A glutamate flanked by hydrophobic helical residues marked the binding site on this phage tail assembly protein, with a strand edge and a loop lysine also within the nanobody's reach.

Target sequence: MEFKTKSGKKVVFKDVSIDEKDMLLDSTEYTYKEDGKTIDSLVMANSTITKWIRTGLDGDTSDEFLKTLSMGDRTDIFLALQEYILVGEEKASK

Starting nanobody: QVQLVESGGGLVQPGRSLRLSCAASGYTISNRTMAWYRQAPGKQRELVASILPLGYTLYADSVKGRFTISRDNGKNTVYLQMNSLKPEDTAVYYCNVIIGDYWGQGTQVTVSS

Modelled complex:
């Protein structure tokens, strides 16, 4: 899927494997609501954002390319990848 | 086509609460990444909160513990509950669809004594 950040950077999302999705989910830190079982929020660490971007983009994911992205661009891509990767897995359901 | 309409802004004293609403039409918000941004005079627009697929959320550090983003799929509406408001929260608040990059017109929140 083609995606454009708010600053106008264009990237292409790839369809990640089940193993890649599991790695992303396993490496992502969450906070929990007072019941200790329900996820409250996602911890937005810079290394986590980079891992989602490098795994979820098609084409160039080198350090040289990533340095061209502002923090706003990286945040835009990260937020969009949450939808693209997680909803895609749900549709697969097998 | 896609229309986002924010409401619920206003003038309130510090320590009070407001609830913002973002009603979407022409677009189904369930399992979509939606966000609230804000822009104060003379500052860049900043991410405030996002609601992700499957009910996950994230917050800017400056609002964590005070603001809660939620969604009602039946009403096709996203909410921002803003508690313990501070003068620093004064801004125009915008609802945004991340994939597609649709914006509302914004709603003004002013926190002043």
């Amino acid at each position: 899927m083609e995606f454009k950040t708010k600053s106008g950077k264009k990237v292409v999302f790839k369809d990640v494997s089940i193993d890649e999705k599991d790695m992303l989910l396993d490496s992502t830190e969450y906070t929990y609501k007072e019941d200790g079982k329900t996820i409250d929020s996602l911890v937005m660490a810079n290394s986590t954002i980079t891992k989602w971007i490098r795994t979820g983009l098609d084409g160039d994911t080198s350090d040289e390319f990533l340095k061209t992205l502002s923090m706003g661009d990286r945040t835009d891509i990260f937020l969009a990848l949450q939808e693209y990767i997680l909803v895609g897995e749900e549709k697969a359901s097998k | 086509q896609v229309q986002l309409v924010e409401s619920g802004g206003g003038l309130v004293q510090p320590g009070r609460s407001l609830r913002l609403s973002c009603a979407a039409s022409g677009y189904t918000i369930s399992n979509r990444t939606m966000a609230w941004y804000r822009q104060a005079p003379g500052k860049q627009r900043e991410l405030v909160a996002s609601i992700l697929p499957l009910g996950y959320t994230l917050y800017a550090d400056s609002v964590k513990g005070r603001f809660t983003i939620s969604r009602d799929n039946g009403k096709n509406t996203v909410y921002l509950q803003m508690n313990s408001l501070k003068p620093e929260d004064t801004a125009v608040y915008y609802c945004n669809v991340i994939i597609g990059d649709y914006w509302g017109q914004g709603t003004q929140v002013t926190v002043s004594s």

All structures and binding changes came from computer predictions, with nothing measured at the bench. Each candidate carried substitutions in the template, the best nanobody up to that point.

## Candidate 1: N31I and L58A

N31 in CDR1 grazed target E83, that glutamate, and V87, while L58 in CDR2 rested against target M44 and L79. The pair was predicted to weaken binding. I31 remained peripheral and A58 lost L79, suggesting that alanine left a hydrophobic patch uncovered.

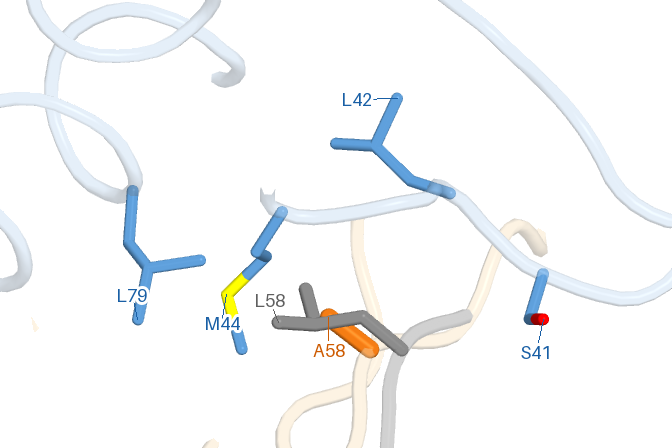
L58A is shown with the old side chain gray, the new one orange, and target S41, L42, M44 and L79 blue. In every panel, a dashed line is a polar contact in that particular model; the discussion ignores those that don't recur across predictions.

## Candidate 2: M34L and T57M

M34 in CDR1 had no lasting target contact, whereas T57 in CDR2 hydrogen-bonded to the backbone of target strand residues D40 and L42. This candidate ranked higher and became the template. L34 stayed out of the interface and M57 kept only the backbone bond to L42, so the contacts did not explain the gain.

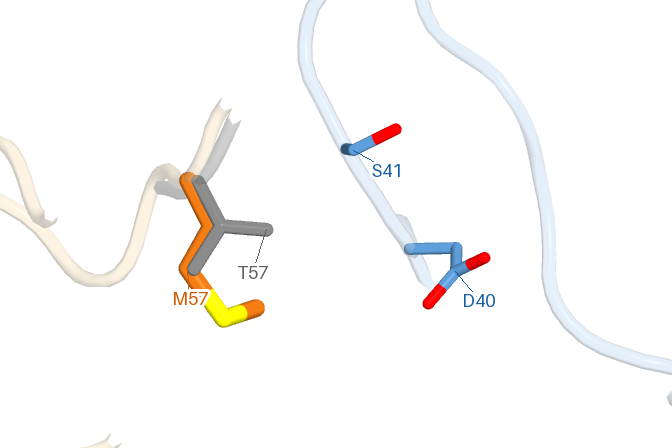
T57M beside target D40 and S41.

## Candidate 3: Y56F and M57T

Y56 in CDR2 lay against target Y30, I39 and L86, and M57 paired with the target's L42 backbone. Predicted binding was about unchanged, and the template stayed. F56 lost L86 while T57 regained the D40 bond, effects that may have been small or offsetting.

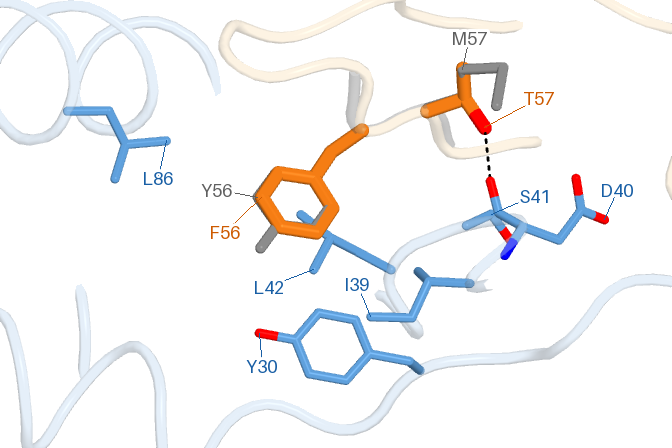
Y56F and M57T near target Y30, I39, D40, L42 and L86.

## Candidate 4: R32Y and Y56T

R32 in CDR1 formed a salt bridge with target E83, and Y56 covered target Y30, I39 and L86. The candidate ranked far lower. No reliable pose emerged, plausibly because a charge pair and a broad aromatic contact were removed together.

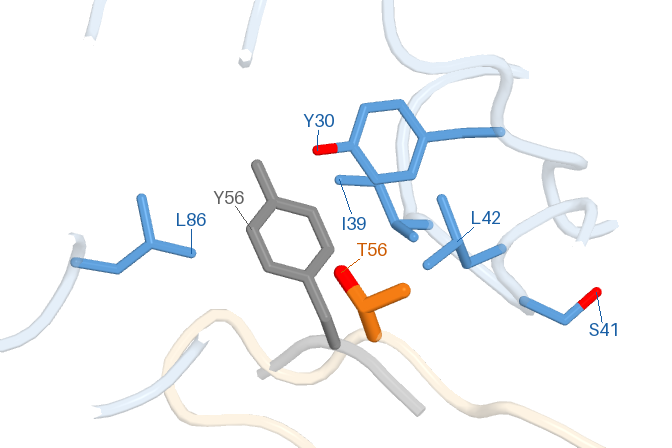
Y56T with target Y30, I39 and L86.

## Candidate 5: M57T and I99R

M57 bonded to the target's L42 backbone, and I99 in CDR3 nestled against target M1, A80 and E83. These substitutions were predicted to destabilize the complex greatly. R99 gained a salt bridge to E83 and a bond to the target's G88 backbone but left A80, while T57 only skimmed the strand. The long arginine may have shifted the nanobody's seating.

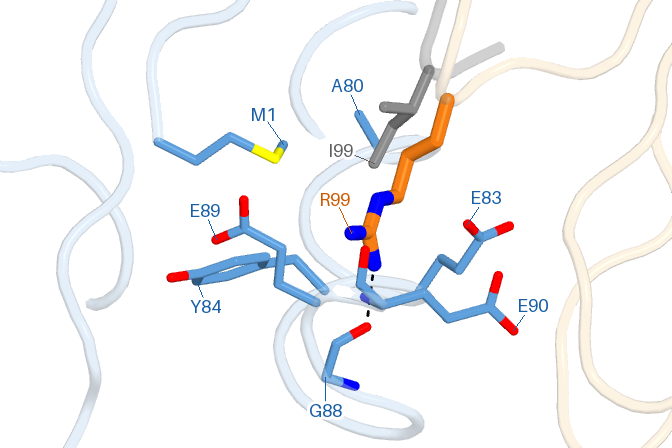
I99R among target M1, A80, E83 and G88.

## Candidate 6: R32S and M57T

R32 paired with the charge of target E83, and M57 with the backbone of target L42. This nanobody was predicted to bind worse. T57 added strand contacts, but S32 hardly reached E83, making the lost salt bridge the likelier cause.

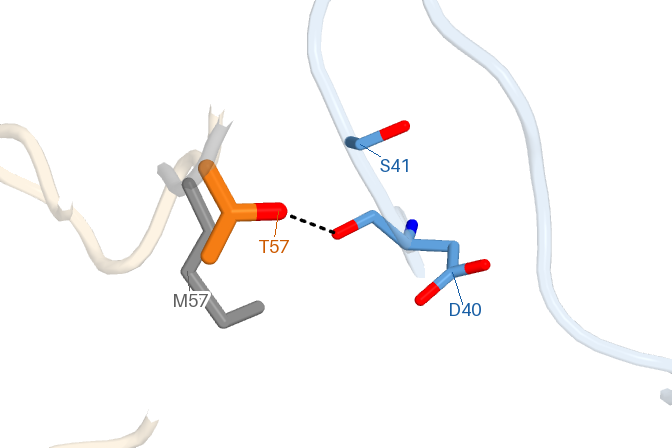
M57T next to target D40 and S41.

## Candidate 7: M57T and I98M

M57 held the target's L42 backbone, while I98 in CDR3 sat on target helix residues L79 and A80. The candidate ranked lower. M98 kept both partners and added target F3, while T57 exchanged L42 for D40. Flexible methionine may have fitted less snugly, though neither substitution was tested alone.

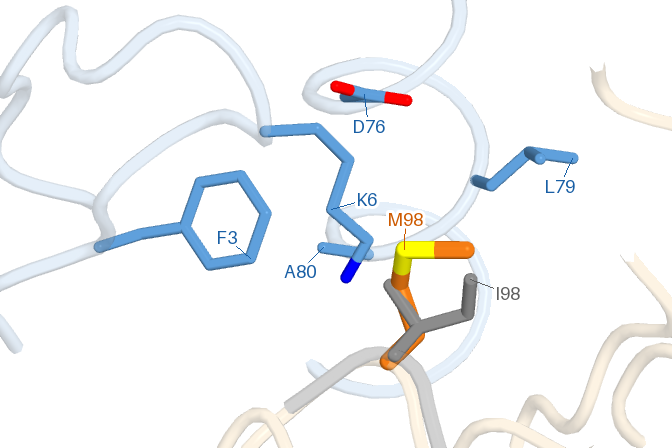
I98M facing target F3, L79 and A80.

## Candidate 8: T33A and I99L

T33 in CDR1 touched target L79 and hydrogen-bonded to its backbone, and I99 met target M1, A80 and E83. Binding was predicted to weaken. A33 retained only its backbone bond to E83, and L99 lost A80, so both probably loosened the hold on the helix.

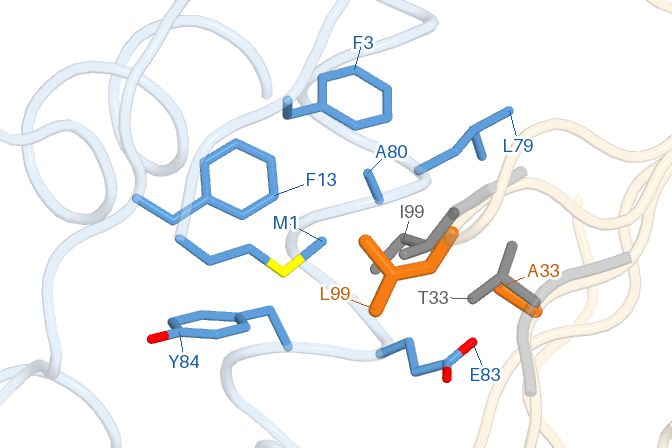
T33A and I99L around target M1, L79, A80 and E83.

## Candidate 9: N96Q and I99H

N96 in CDR3 hydrogen-bonded to target K6, the loop lysine, and I99 contacted target M1, A80 and E83. The result was predicted to bind far worse. Without a dependable pose the cause was uncertain, but a longer amide and a polar ring may both have fitted poorly.

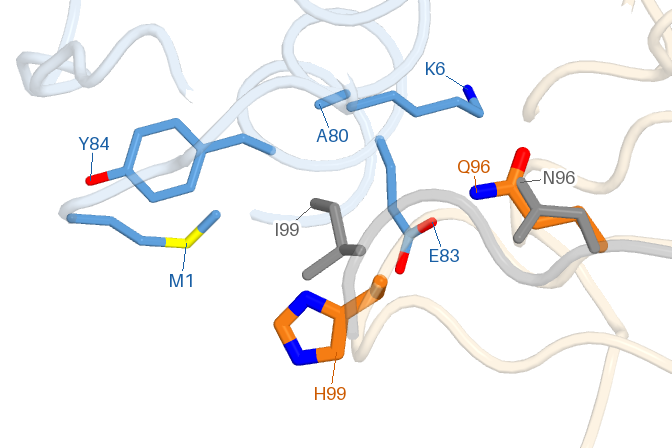
N96Q and I99H with target M1, K6, A80 and E83.

## Candidate 10: I98M and D101A

I98 covered target L79 and A80, while D101 in CDR3 made a salt bridge with target K6. This pair ranked much lower. The nanobody could not be placed with confidence. Since I98M had allowed a pose in candidate 7, suspicion fell mainly on removing the lysine's charge partner.

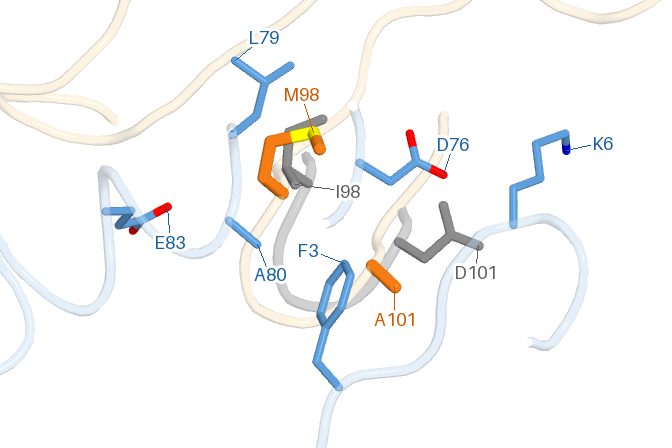
I98M and D101A near target K6, L79 and A80.

## Candidate 11: L58V and I99T

In this template L58 leaned on target M44, and I99 on target M1, A80 and E83. The substitutions were predicted to weaken binding sharply. V58 added target L42, and T99 hydrogen-bonded to E83 but lost M1. Binder D101 also lost its salt bridge, and the new contacts apparently could not compensate.

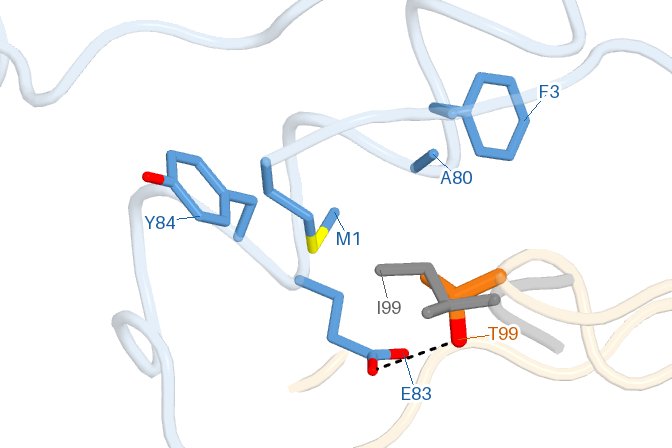
I99T beside target M1, A80 and E83.

## Candidate 12: Y59R and N96Y

Y59 in CDR2 touched target S41, and N96 bonded to target K6. The candidate ranked lower. R59 formed a salt bridge with target D40, but Y96 merely lay against K6, which parted from binder D101. The bulky ring probably disturbed the lysine's polar surroundings.

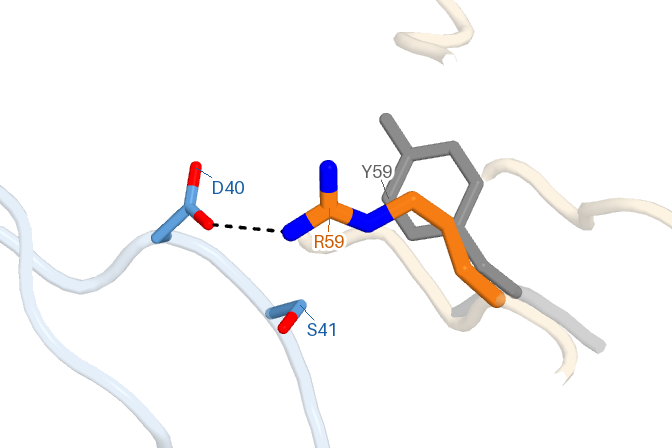
Y59R with target D40 and S41.

## Candidate 13: L58M and N96V

L58 contacted target M44, while N96 accepted a hydrogen bond from target K6. Together the changes were predicted to destabilize the complex severely. M58 spread onto target L42, F78 and L79, but V96 scarcely met K6 and binder D101 lost its salt bridge. Those polar losses likely outweighed the extra packing.

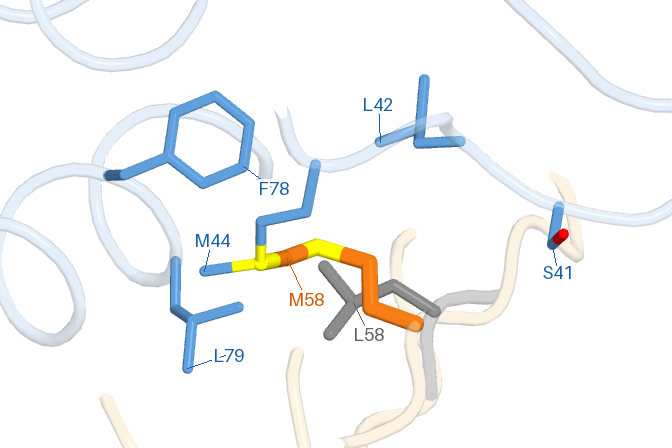
L58M among target L42, M44, F78 and L79.

## Candidate 14: Y56W and M57H

Y56 lay on target Y30, I39 and L86, and M57 made only its backbone bond to target L42. This candidate was predicted to bind better and became the template, with L34 carried along.

W56 kept the tyrosine's partners and also reached target L25 and L42. H57 paired with the backbone of both target D40 and L42, hydrogen-bonded further to D40 and touched target S41, while binder L58 gained target F78. The larger indole probably filled the hydrophobic patch as histidine secured the strand edge, though their contributions could not be separated.

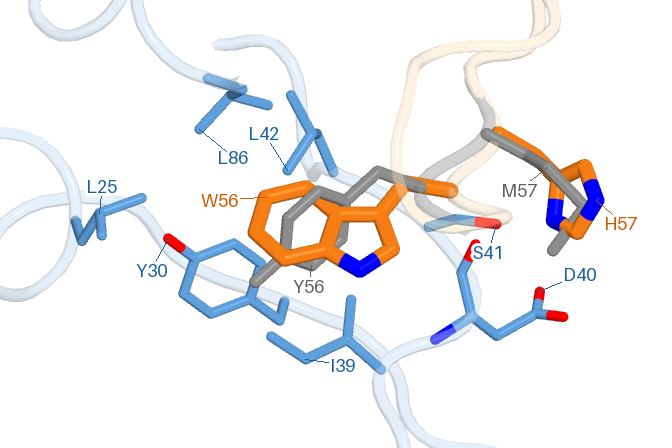
Y56W and M57H with target L25, Y30, I39, D40, S41, L42 and L86.

## Candidate 15: L52T and W56G

L52 in CDR2 touched target L42 and Q82, and W56 spanned the patch around target Y30. Predicted binding weakened. T52 kept only Q82 and G56 just brushed the target, consistent with a loss of buried hydrophobic surface.

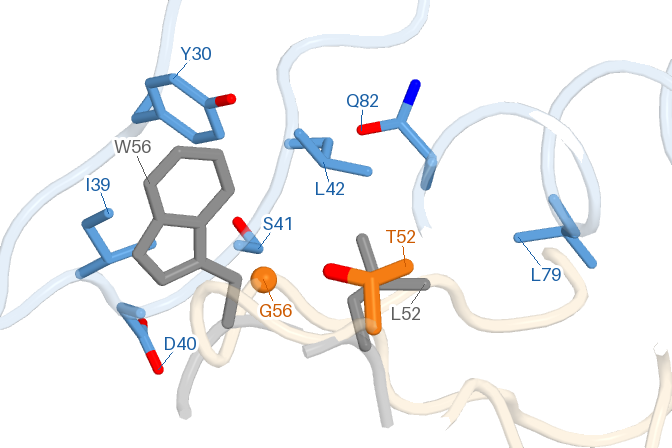
L52T and W56G near target Y30, I39, L42 and Q82.

## Candidate 16: H57Y and N96Y

H57 bonded along the target strand at D40 and L42, and N96 to target K6. The candidate ranked far below the template. Y57 lost the D40 hydrogen bonds, Y96 touched K6 without bonding, and binder D101 lost its salt bridge. Aromatic packing seemed a poor replacement for these polar contacts.

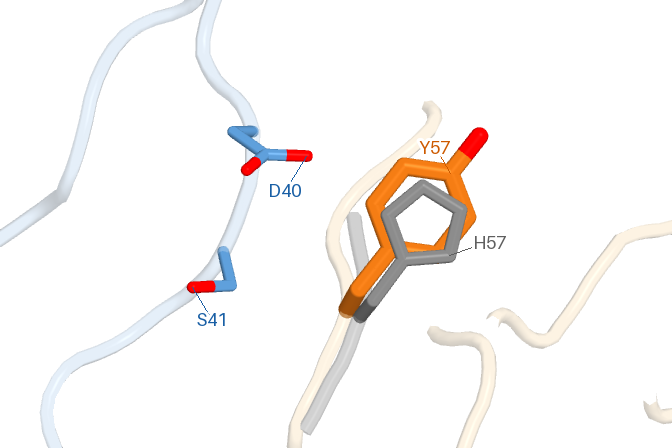
H57Y against target D40 and S41.

## Candidate 17: R32W and T33H

R32 held its salt bridge to target E83, while T33 touched target L79 and bonded to E83 through its own backbone. This version was predicted to bind much worse. No trustworthy pose resulted, perhaps because two rings crowded the helix just as the charge pair vanished.

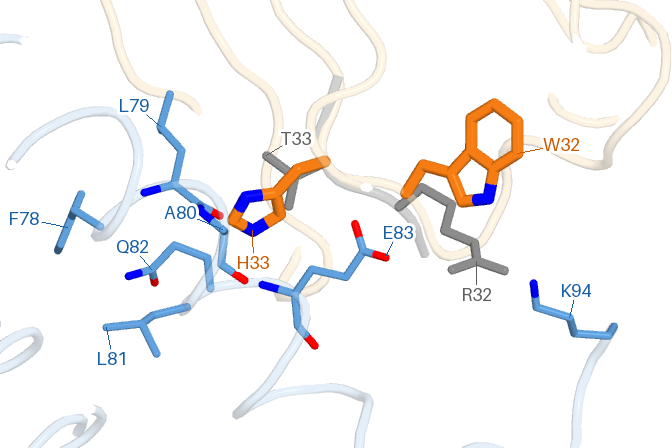
R32W and T33H, laid onto the template's pose, near target L79, Q82 and E83.

## Candidate 18: W56F and L58S

W56 contacted target L25, Y30, I39, L42 and L86, and L58 met target M44 and F78. The pair ranked lower. F56 no longer reached L25 or L42, and S58 lost F78, suggesting that the smaller side chains underfilled this surface.

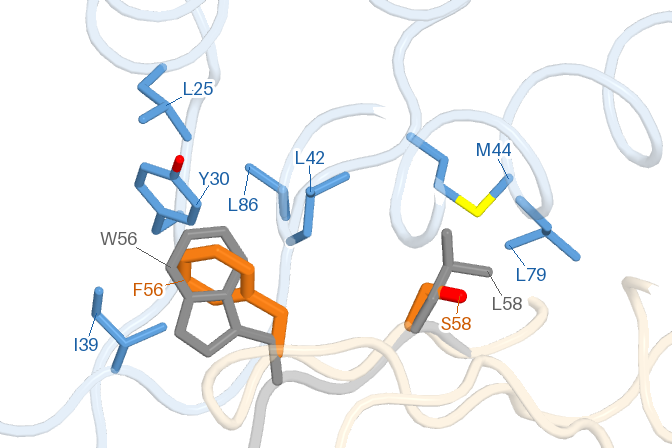
W56F and L58S with target L25, Y30, L42 and M44.

## Candidate 19: H57N and N96Q

H57 engaged target D40, S41 and L42, and N96 bonded to target K6. The substitutions were predicted to weaken binding greatly. N57 preserved most strand contacts and Q96 still bonded to K6, yet the lysine lost binder D101 and bonded to framework Y37. Glutamine's extra methylene may have displaced it.

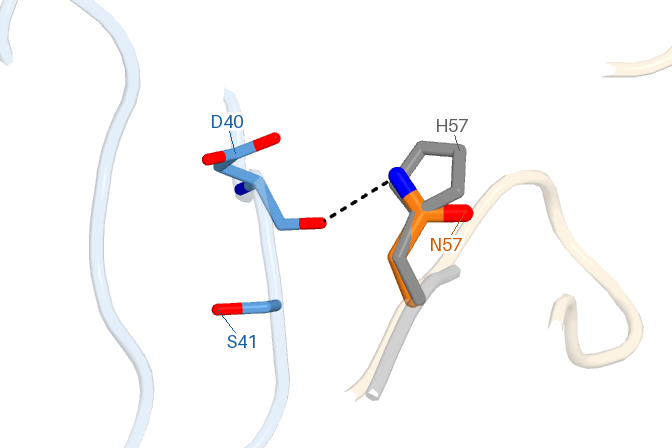
H57N alongside target D40 and S41.

## What the predictions favored

Candidate 14 was the best design, carrying M34L, Y56W and T57H relative to the start. It ranked higher than the starting nanobody, with a moderately confident predicted interface.

Final nanobody: QVQLVESGGGLVQPGRSLRLSCAASGYTISNRTLAWYRQAPGKQRELVASILPLGWHLYADSVKGRFTISRDNGKNTVYLQMNSLKPEDTAVYYCNVIIGDYWGQGTQVTVSS

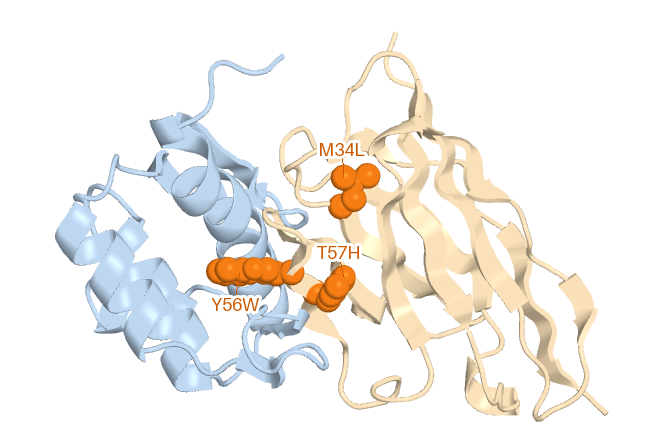
The final complex, with the target pale blue, the nanobody pale orange and side chains that differ from the start as orange spheres.

Because substitutions came in pairs, preferences at single positions remained inferences. In CDR2, the predictions favored a large aromatic at 56 for the patch around target Y30, histidine at 57 for the strand at target D40, and leucines at 52 and 58. Along the target helix from L79 to E83, they favored a positive charge at binder position 32, a small hydroxyl-bearing side chain at 33, and isoleucines at 98 and 99. Target K6 was best served by the binder's short amide at 96 and acid at 101.

The changes to avoid were shrinking the hydrophobic CDR2 residues, putting bulky rings at 32 and 33, making 99 polar, and disturbing the lysine's partners. Every candidate that lost the salt bridge between binder D101 and target K6 ranked lower, whatever contacts it gained elsewhere.